Minibinder variants against a DUF6966 domain-containing protein

Target, a DUF6966 domain-containing protein from Pseudomonadota: MGPKTQELVSVLDELASVLESDGNTYWSGWVLKVRARLLNSDYSGIELLLSAYGGMGSLNDVVLGQNNKDGVIEWKPEHTGLNERFTVLSSKAWELASAIKRSQ

Starting binder: DPDPLRIKVEMEGGRVASVTKLAPEPPFPESLQELLAEMMNEALESDNVRAVFAAYRDRVIEESGDPEEAELILSMLFQFVIDYKRAQQ

A model of the two together, with the target as the first chain:
Amino acid sequence: MGPKTQELVSVLDELASVLESDGNTYWSGWVLKVRARLLNSDYSGIELLLSAYGGMGSLNDVVLGQNNKDGVIEWKPEHTGLNERFTVLSSKAWELASAIKRSQ
Amino acid sequence: DPDPLRIKVEMEGGRVASVTKLAPEPPFPESLQELLAEMMNEALESDNVRAVFAAYRDRVIEESGDPEEAELILSMLFQFVIDYKRAQQ
């Protein structure tokens, strides 16, 4: 596994952890699926990950730190830090995946 | 400390009955509330929630009159629909 792919797997681990800590099982599941493919040398994981960026409801449109209590959606106290970390990790994942795709 | 966006989604019998803004002022216009409920109900019945939200996006932005708030509303409601559908499985 090349160094960019190793770094991407590490970034996806952190990204899944951030998503899971916020209870975002949809996107954490997506991220872990990509990670599993890459660990099995299945580079279709690159296209799968990149397909989640752009368009409505994409990964880069995700906003974390929201509670849903009886249909009332509101912010958790930690939402600013969660979203800052999510944005950094999500952008890094995109950059690494794009670089890997270009080197194919 | 600004009043963060807070939305109430009311469900009745597996369908969205209403979508209202609790904070900040001003509240959603009635036309926007109806549009959001329509969008969410279509998304609840769809295999492709993203495609439904994408089809409604421009109308929601226009009815809101605040593109930045509209994007937040869409993101929050997308997540609500995804979570709701997962809870039903």

All structures and binding outcomes were predicted by computer, and none was measured.

1. Binder Arg6, in the first strand, lay against target Glu74 and was changed to Trp. In this variant, predicted recognition of the target was poorer than in the starting design, which remained the running best. The variant could not be placed reliably on the target, so its contacts were unknown. A flexible, positive side chain probably suited the acidic Glu74 better than a bulky, neutral ring.

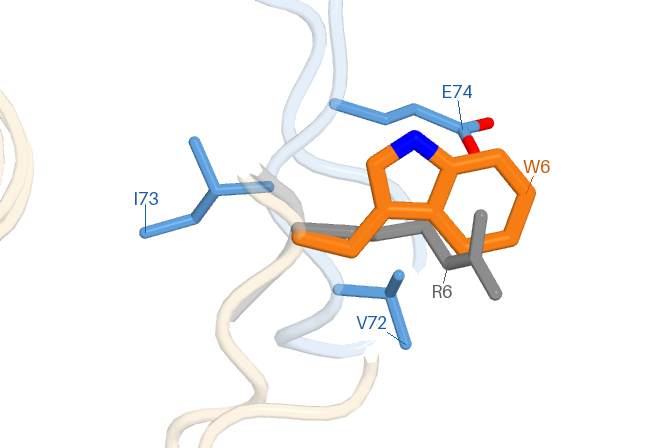
Arg6 to Trp near target Val72, Ile73 and Glu74, with the variant overlaid on the earlier pose and the old side chain gray, the new one orange and target residues blue. Throughout, dashed lines are the polar contacts of just the one model drawn; the text goes by what most predictions agree on, which may be fewer bonds.

2. Binder Phe80, in the third helix, rested on target Asn68 and Ile73 and was changed to Ile. Predicted affinity was about level with the running best, and Phe80 stayed. Ile80 touched only Ile73, while binder Val9 picked up target Ile73 and binder Gln79 picked up target Val63. These additions may have offset the loss of the ring.

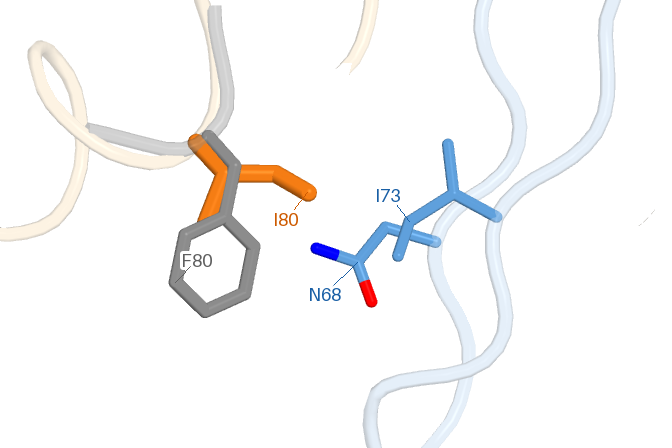
Phe80 to Ile beside target Asn68 and Ile73, with the old binder overlaid on the new pose.

3. The binder took two changes, Arg50 to Glu in the second helix and Arg86 to His in the third. Arg50 had only grazed target Tyr26, Trp27, Trp30, Ala52, Met56, Gly57 and Ser58, while Arg86 had hydrogen-bonded to target Thr25. Bottom line on the pair: predicted binding was essentially unaffected, and neither was kept. Neither new residue held a consistent contact, suggesting that the arginines contributed little in this pose.

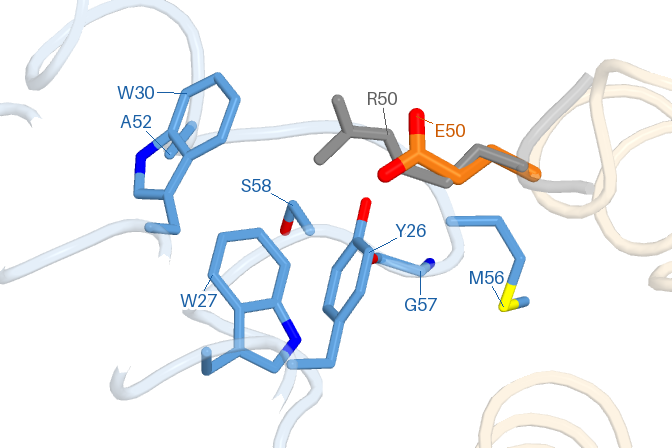
Arg50 to Glu, with target Tyr26, Trp27, Trp30, Ala52, Met56, Gly57 and Ser58.

4. Binder Leu5, in the loop before the first strand, brushed target Ile73, Glu74 and Trp75 and was changed to Ile. Modelled recognition roughly equalled that of the running best, so Leu5 stayed. Ile5 brushed the same residues, and rearranging a hydrophobic side chain so loosely engaged probably mattered little.

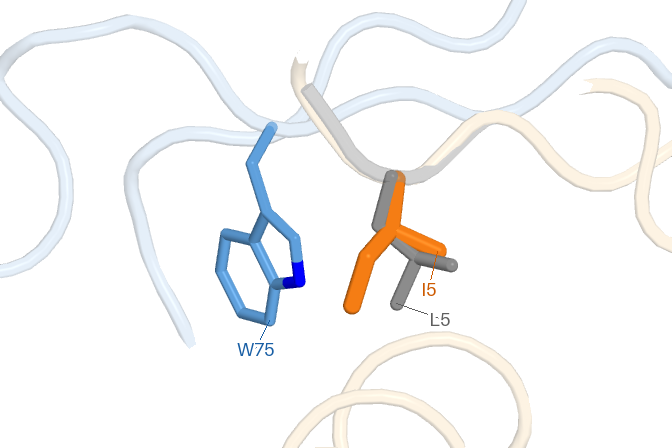
Leu5 to Ile near target Trp75, with the old binder overlaid on the new pose.

5. Binder Gln79, in the third helix, hydrogen-bonded to target Asn24 and was changed to Lys. The variant showed a large gain in predicted affinity and became the running best. Lys79 lay against target Val63 and Gln66 instead, and binder Arg50 gained a hydrogen bond to the backbone of target Asn60. Lysine's long hydrocarbon stem can cover a nonpolar side chain such as valine, and this may have helped the binder settle into a better position.

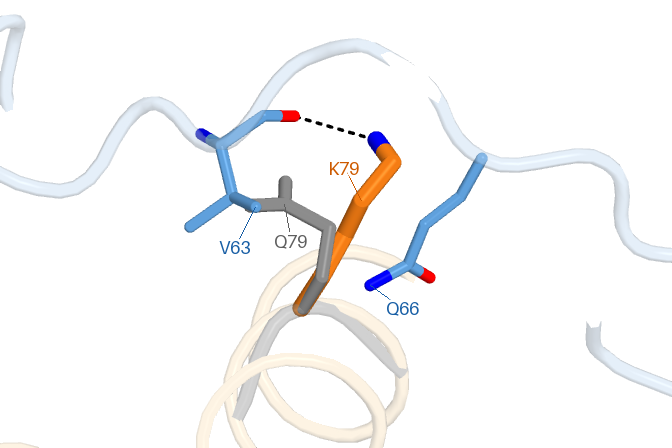
Gln79 to Lys beside target Val63 and Gln66, with the old binder overlaid on the new pose.

6. Binder Phe78, in the third helix, pressed against target Asp61 and was changed to Leu. Bottom line on Phe78 to Leu: much poorer predicted binding, and the change was dropped. Leu78 had no lasting contact with the target. Although still hydrophobic, leucine probably lacked the reach and flat face that let the ring meet this surface.

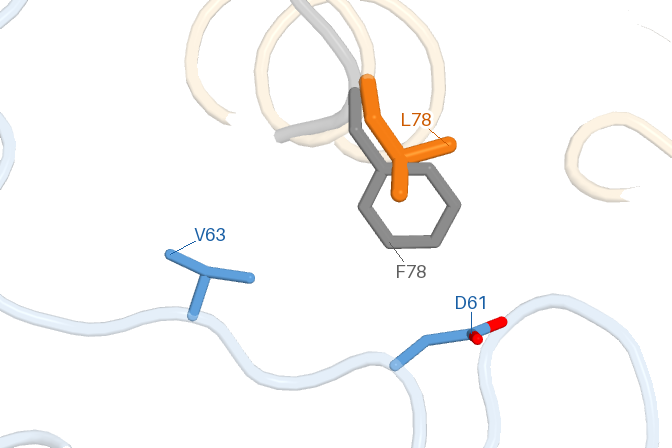
Phe78 to Leu, with target Asp61 and Val63.

7. Binder Leu72, in the third helix, leaned on target Trp75 and shared a backbone hydrogen bond with it. It was changed to Ser. In this variant, predicted recognition improved over the running best, and Ser72 was carried forward. The serine hydrogen-bonded to Trp75, binder Ile7 gained packing against target Ile73, and binder Met76 gained a backbone hydrogen bond with target Gln66. Removing the leucine may have let the neighbouring parts of the interface fit more closely.

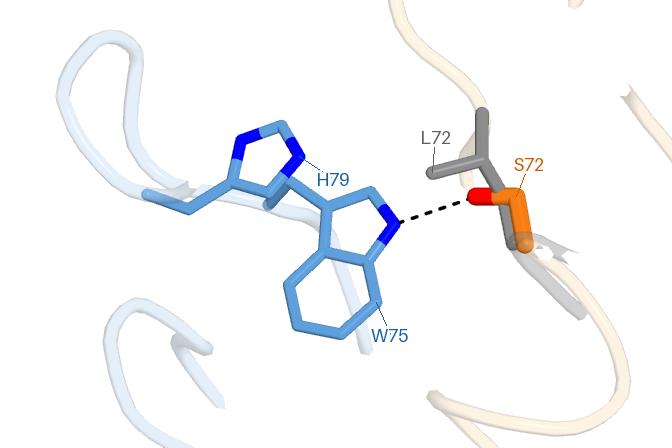
Leu72 to Ser, with target Trp75 and His79.

8. The binder's first strand took Ile7 to Thr and Val9 to Leu. Ile7 had paired backbone to backbone with target Ile73 and also packed against it, while Val9 had paired with target Gly71. The variant showed a loss of predicted affinity and was set aside. Both backbone hydrogen bonds survived and binder Met76 gained packing against target Gln66, but Thr7 lost the packing with Ile73. The smaller, polar threonine may have been a poorer partner for it, though the two changes were not separated.

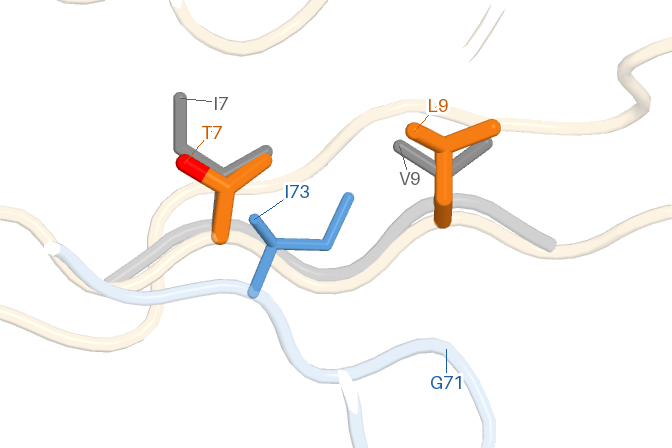
Ile7 to Thr and Val9 to Leu, with target Gly71 and Ile73.

9. The binder took Leu22 to Val in the second strand and Phe78 to Ile in the third helix. Leu22 had rested on target Val72, and Phe78 on target Asp61 and Val63. Bottom line on the pair: far poorer computed binding, so neither was kept. Val22 only just reached Val72, and Ile78 only skimmed Val63. Shorter side chains probably loosened both patches. Trial 6 had shown position 78 to be sensitive, but each change's share here was unresolved.

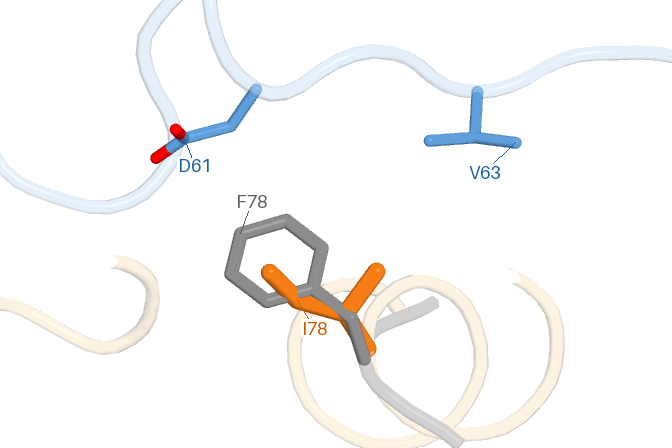
Phe78 to Ile, with target Asp61 and Val63.

10. Binder Leu5, still in light contact with target Ile73, Glu74 and Trp75 from its loop, was changed to Asp. Predicted recognition was about equal to that of the running best, and the change was not kept. Asp5 grazed only Ile73 and Glu74, and binder Phe80 lost its packing against Ile73. Tolerance of even a charge suggested that position 5 was largely exposed to solvent.

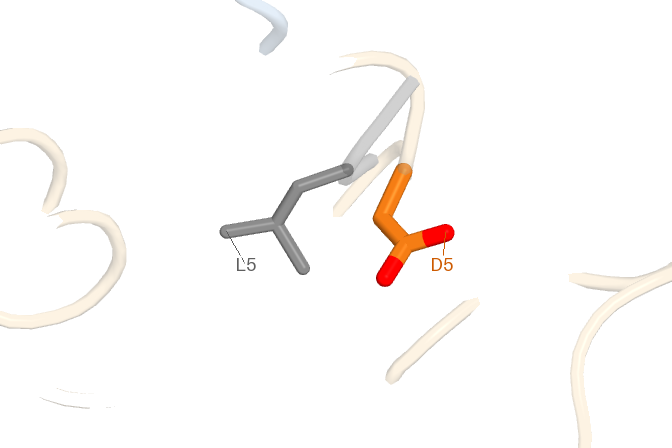
Leu5 to Asp, with no target residue near enough to be drawn.

11. Binder Phe78, lying against target Asp61 and Val63, was changed to Tyr. The variant lost predicted affinity, and Phe78 stayed. Tyr78 touched Asp61 and hydrogen-bonded to it but no longer covered Val63, and binder Lys8 lost its packing against target Val72. Keeping the ring may explain why the loss was smaller than with leucine, while the added hydrogen bond apparently did not repay the missing nonpolar contacts.

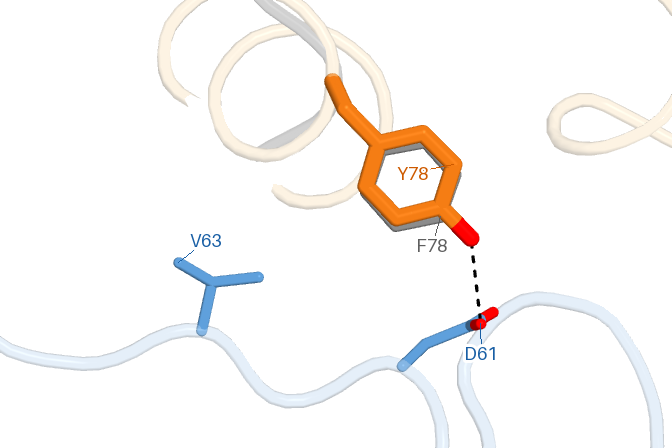
Phe78 to Tyr, with target Asp61 and Val63.

12. Binder Ser72, hydrogen-bonded to target Trp75, was changed to Ile. Bottom line on Ser72 to Ile: modelled binding was about unchanged, and serine stayed. Ile72 made only glancing contact with Trp75, against which binder Lys79 gained packing and binder Ser75 lost it. The serine's hydrogen bond therefore seemed dispensable. Since isoleucine is as large as leucine, the gain in trial 7 may have reflected removal of leucine's particular shape more than a need for a small, polar residue.

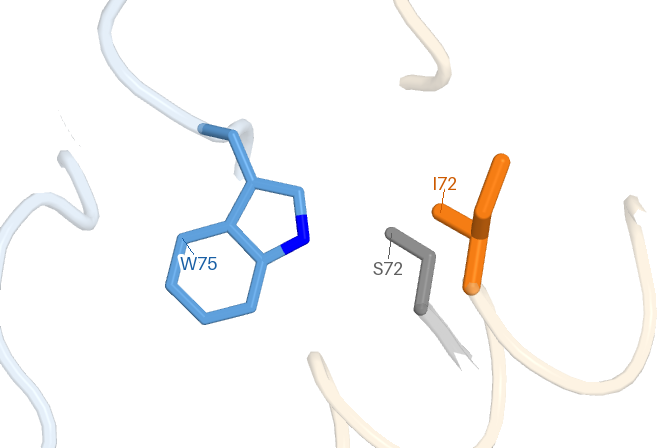
Ser72 to Ile, with target Trp75.

13. The binder's third helix took Met76 to Thr and Phe78 to Asn. Met76 had a backbone hydrogen bond with target Gln66 and lay across target Ile73, Glu74 and Trp75, while Phe78 covered target Asp61 and Val63. Predicted recognition was far poorer than in the running best, and both changes were dropped. Thr76 hydrogen-bonded to Gln66 but packed only against Ile73, and Asn78 hardly reached Asp61. Binder Ile82 gained contact with target Gly57, but binder Ile7 lost its packing against Ile73, and binder Ser72 and Ser75 lost their respective hydrogen bond and packing with Trp75. Two shorter, polar residues probably could not fill the same space, though neither was tested alone.

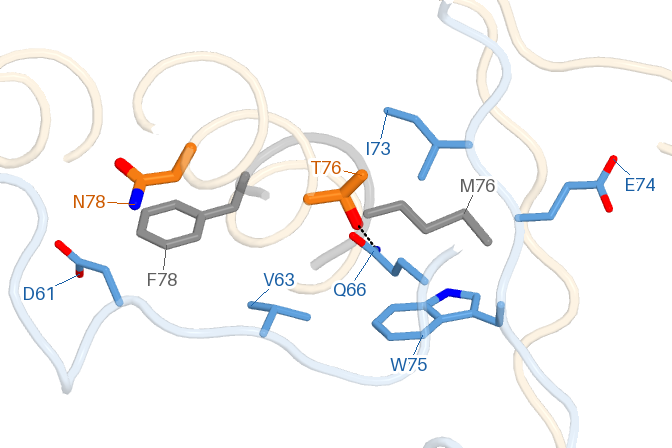
Met76 to Thr and Phe78 to Asn, with target Asp61, Val63, Gln66, Ile73, Glu74 and Trp75.

14. Binder Asp47, in a loop, made faint contact with target Met56 and was changed to Lys. Predicted affinity was near parity, and Asp47 stayed. Lys47 touched Met56 just as faintly, and binder Lys8 lost its packing against target Val72. Reversing a charge at the rim, beside an uncharged residue, probably had little to act on.

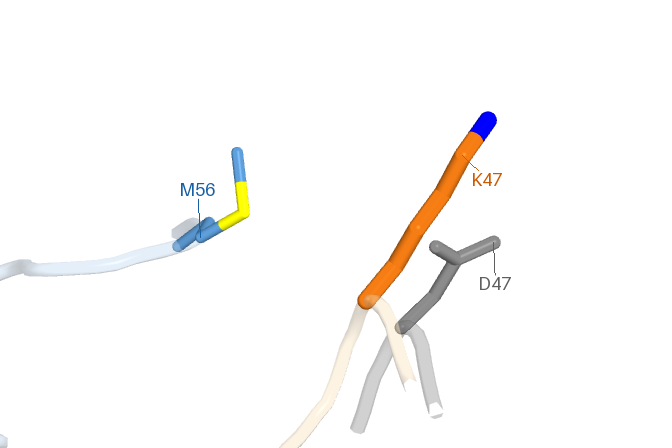
Asp47 to Lys, with target Met56.

15. Binder Lys8, in the first strand, hydrogen-bonded to the backbone of target Asp70 and lay against target Val72. It was changed to Trp. Bottom line on Lys8 to Trp: predicted binding was largely unaffected, and lysine stayed. Trp8 gave up the hydrogen bond and rested on target Gly71 and Val72, so broader packing may have made up for the lost polar contact.

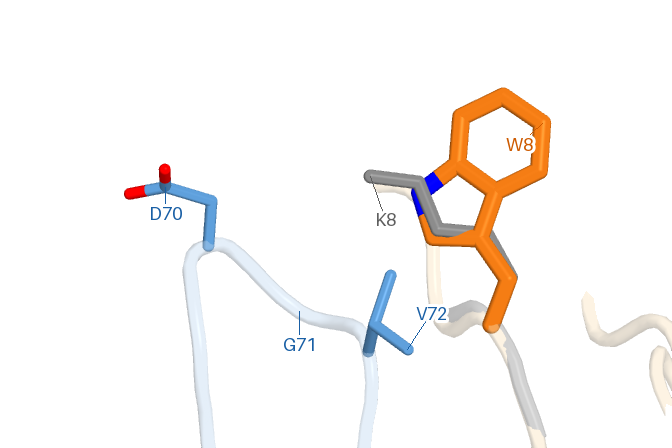
Lys8 to Trp, with target Asp70, Gly71 and Val72.

16. The binder took Leu5 to Ile in the opening loop and Ser75 to Gln in the third helix. Leu5 had brushed target Ile73, Glu74 and Trp75, and binder Ser75 had sat against that same tryptophan. In this variant, predicted recognition improved over the running best, and both changes were carried forward. Ile5 kept the same light contacts, while Gln75 reached target Val63 as well as Trp75. Bridging those residues with a longer side chain was a plausible reason, since Ile5 alone had been neutral in trial 4. That test used an earlier design, however, and Gln75 was never tried alone.

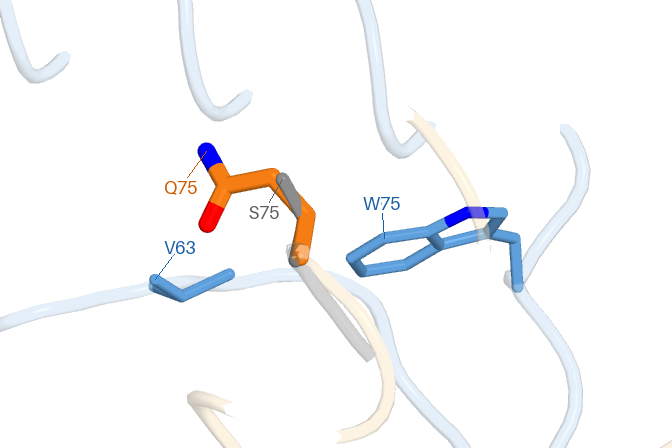
Ser75 to Gln, with target Val63 and Trp75.

17. Binder Phe78, seated on target Asp61 and Val63, was changed to Arg. The variant showed a large loss of predicted affinity and was dropped. Arg78 merely grazed Val63 and formed no salt bridge with Asp61. The site appeared to favor a flat, nonpolar ring over a flexible, charged chain, despite the nearby acid.

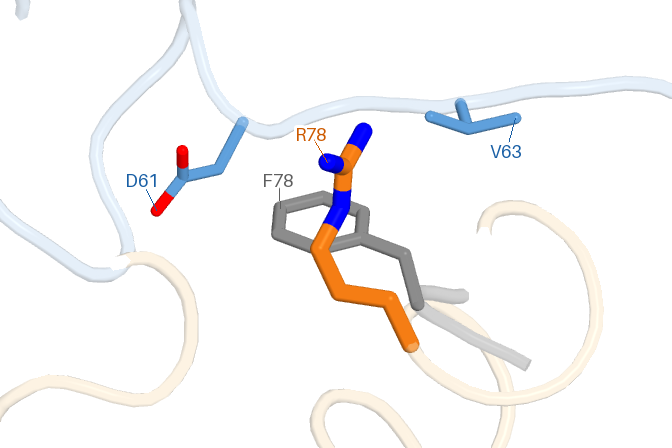
Phe78 to Arg, with target Asp61 and Val63.

The overall best design came from trial 16: DPDPIRIKVEMEGGRVASVTKLAPEPPFPESLQELLAEMMNEALESDNVRAVFAAYRDRVIEESGDPEEAESILQMLFKFVIDYKRAQQ

It carried Leu5 to Ile, Leu72 to Ser, Ser75 to Gln and Gln79 to Lys. Its predicted binding was far better than that of the starting design, and its interface was modelled with confidence.

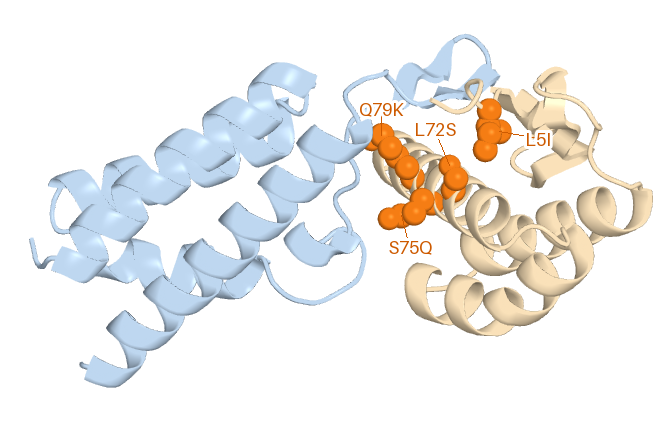
The whole final complex, with the target pale blue, the binder pale orange and the side chains that differ from the start as orange spheres.

The predictions favored a binder that paired a strand with the target's Gly71 to Ile73 segment and laid a helix across target Asp61, Val63, Gln66 and Trp75. On the strand side, binder Ile7 and Val9 supplied the backbone hydrogen bonds, while the hydrophobic side chains of Ile7 and Leu22 covered target Ile73 and Val72. Binder Arg6, which formed a salt bridge with target Glu74 in the final model, was preferred to tryptophan.

On the binder's helix, the clearest preferences were phenylalanine at 78, against target Asp61 and Val63, and lysine at 79, along target Val63 and Gln66. The favored design also had long side chains at binder Gln75 and Met76, though the evidence for both came from paired changes. At binder position 72, serine was preferred to leucine, and isoleucine did about as well as serine. Binder positions 5, 8 and 47 tolerated the substitutions tried, as did 50, 80 and 86 in the starting design.

Above all, the predictions argued against replacing binder Phe78, even with a residue that offered target Asp61 a hydrogen bond or an opposite charge. They also disfavored the paired changes that shortened the binder's nonpolar side chains at 7, 22 or 76.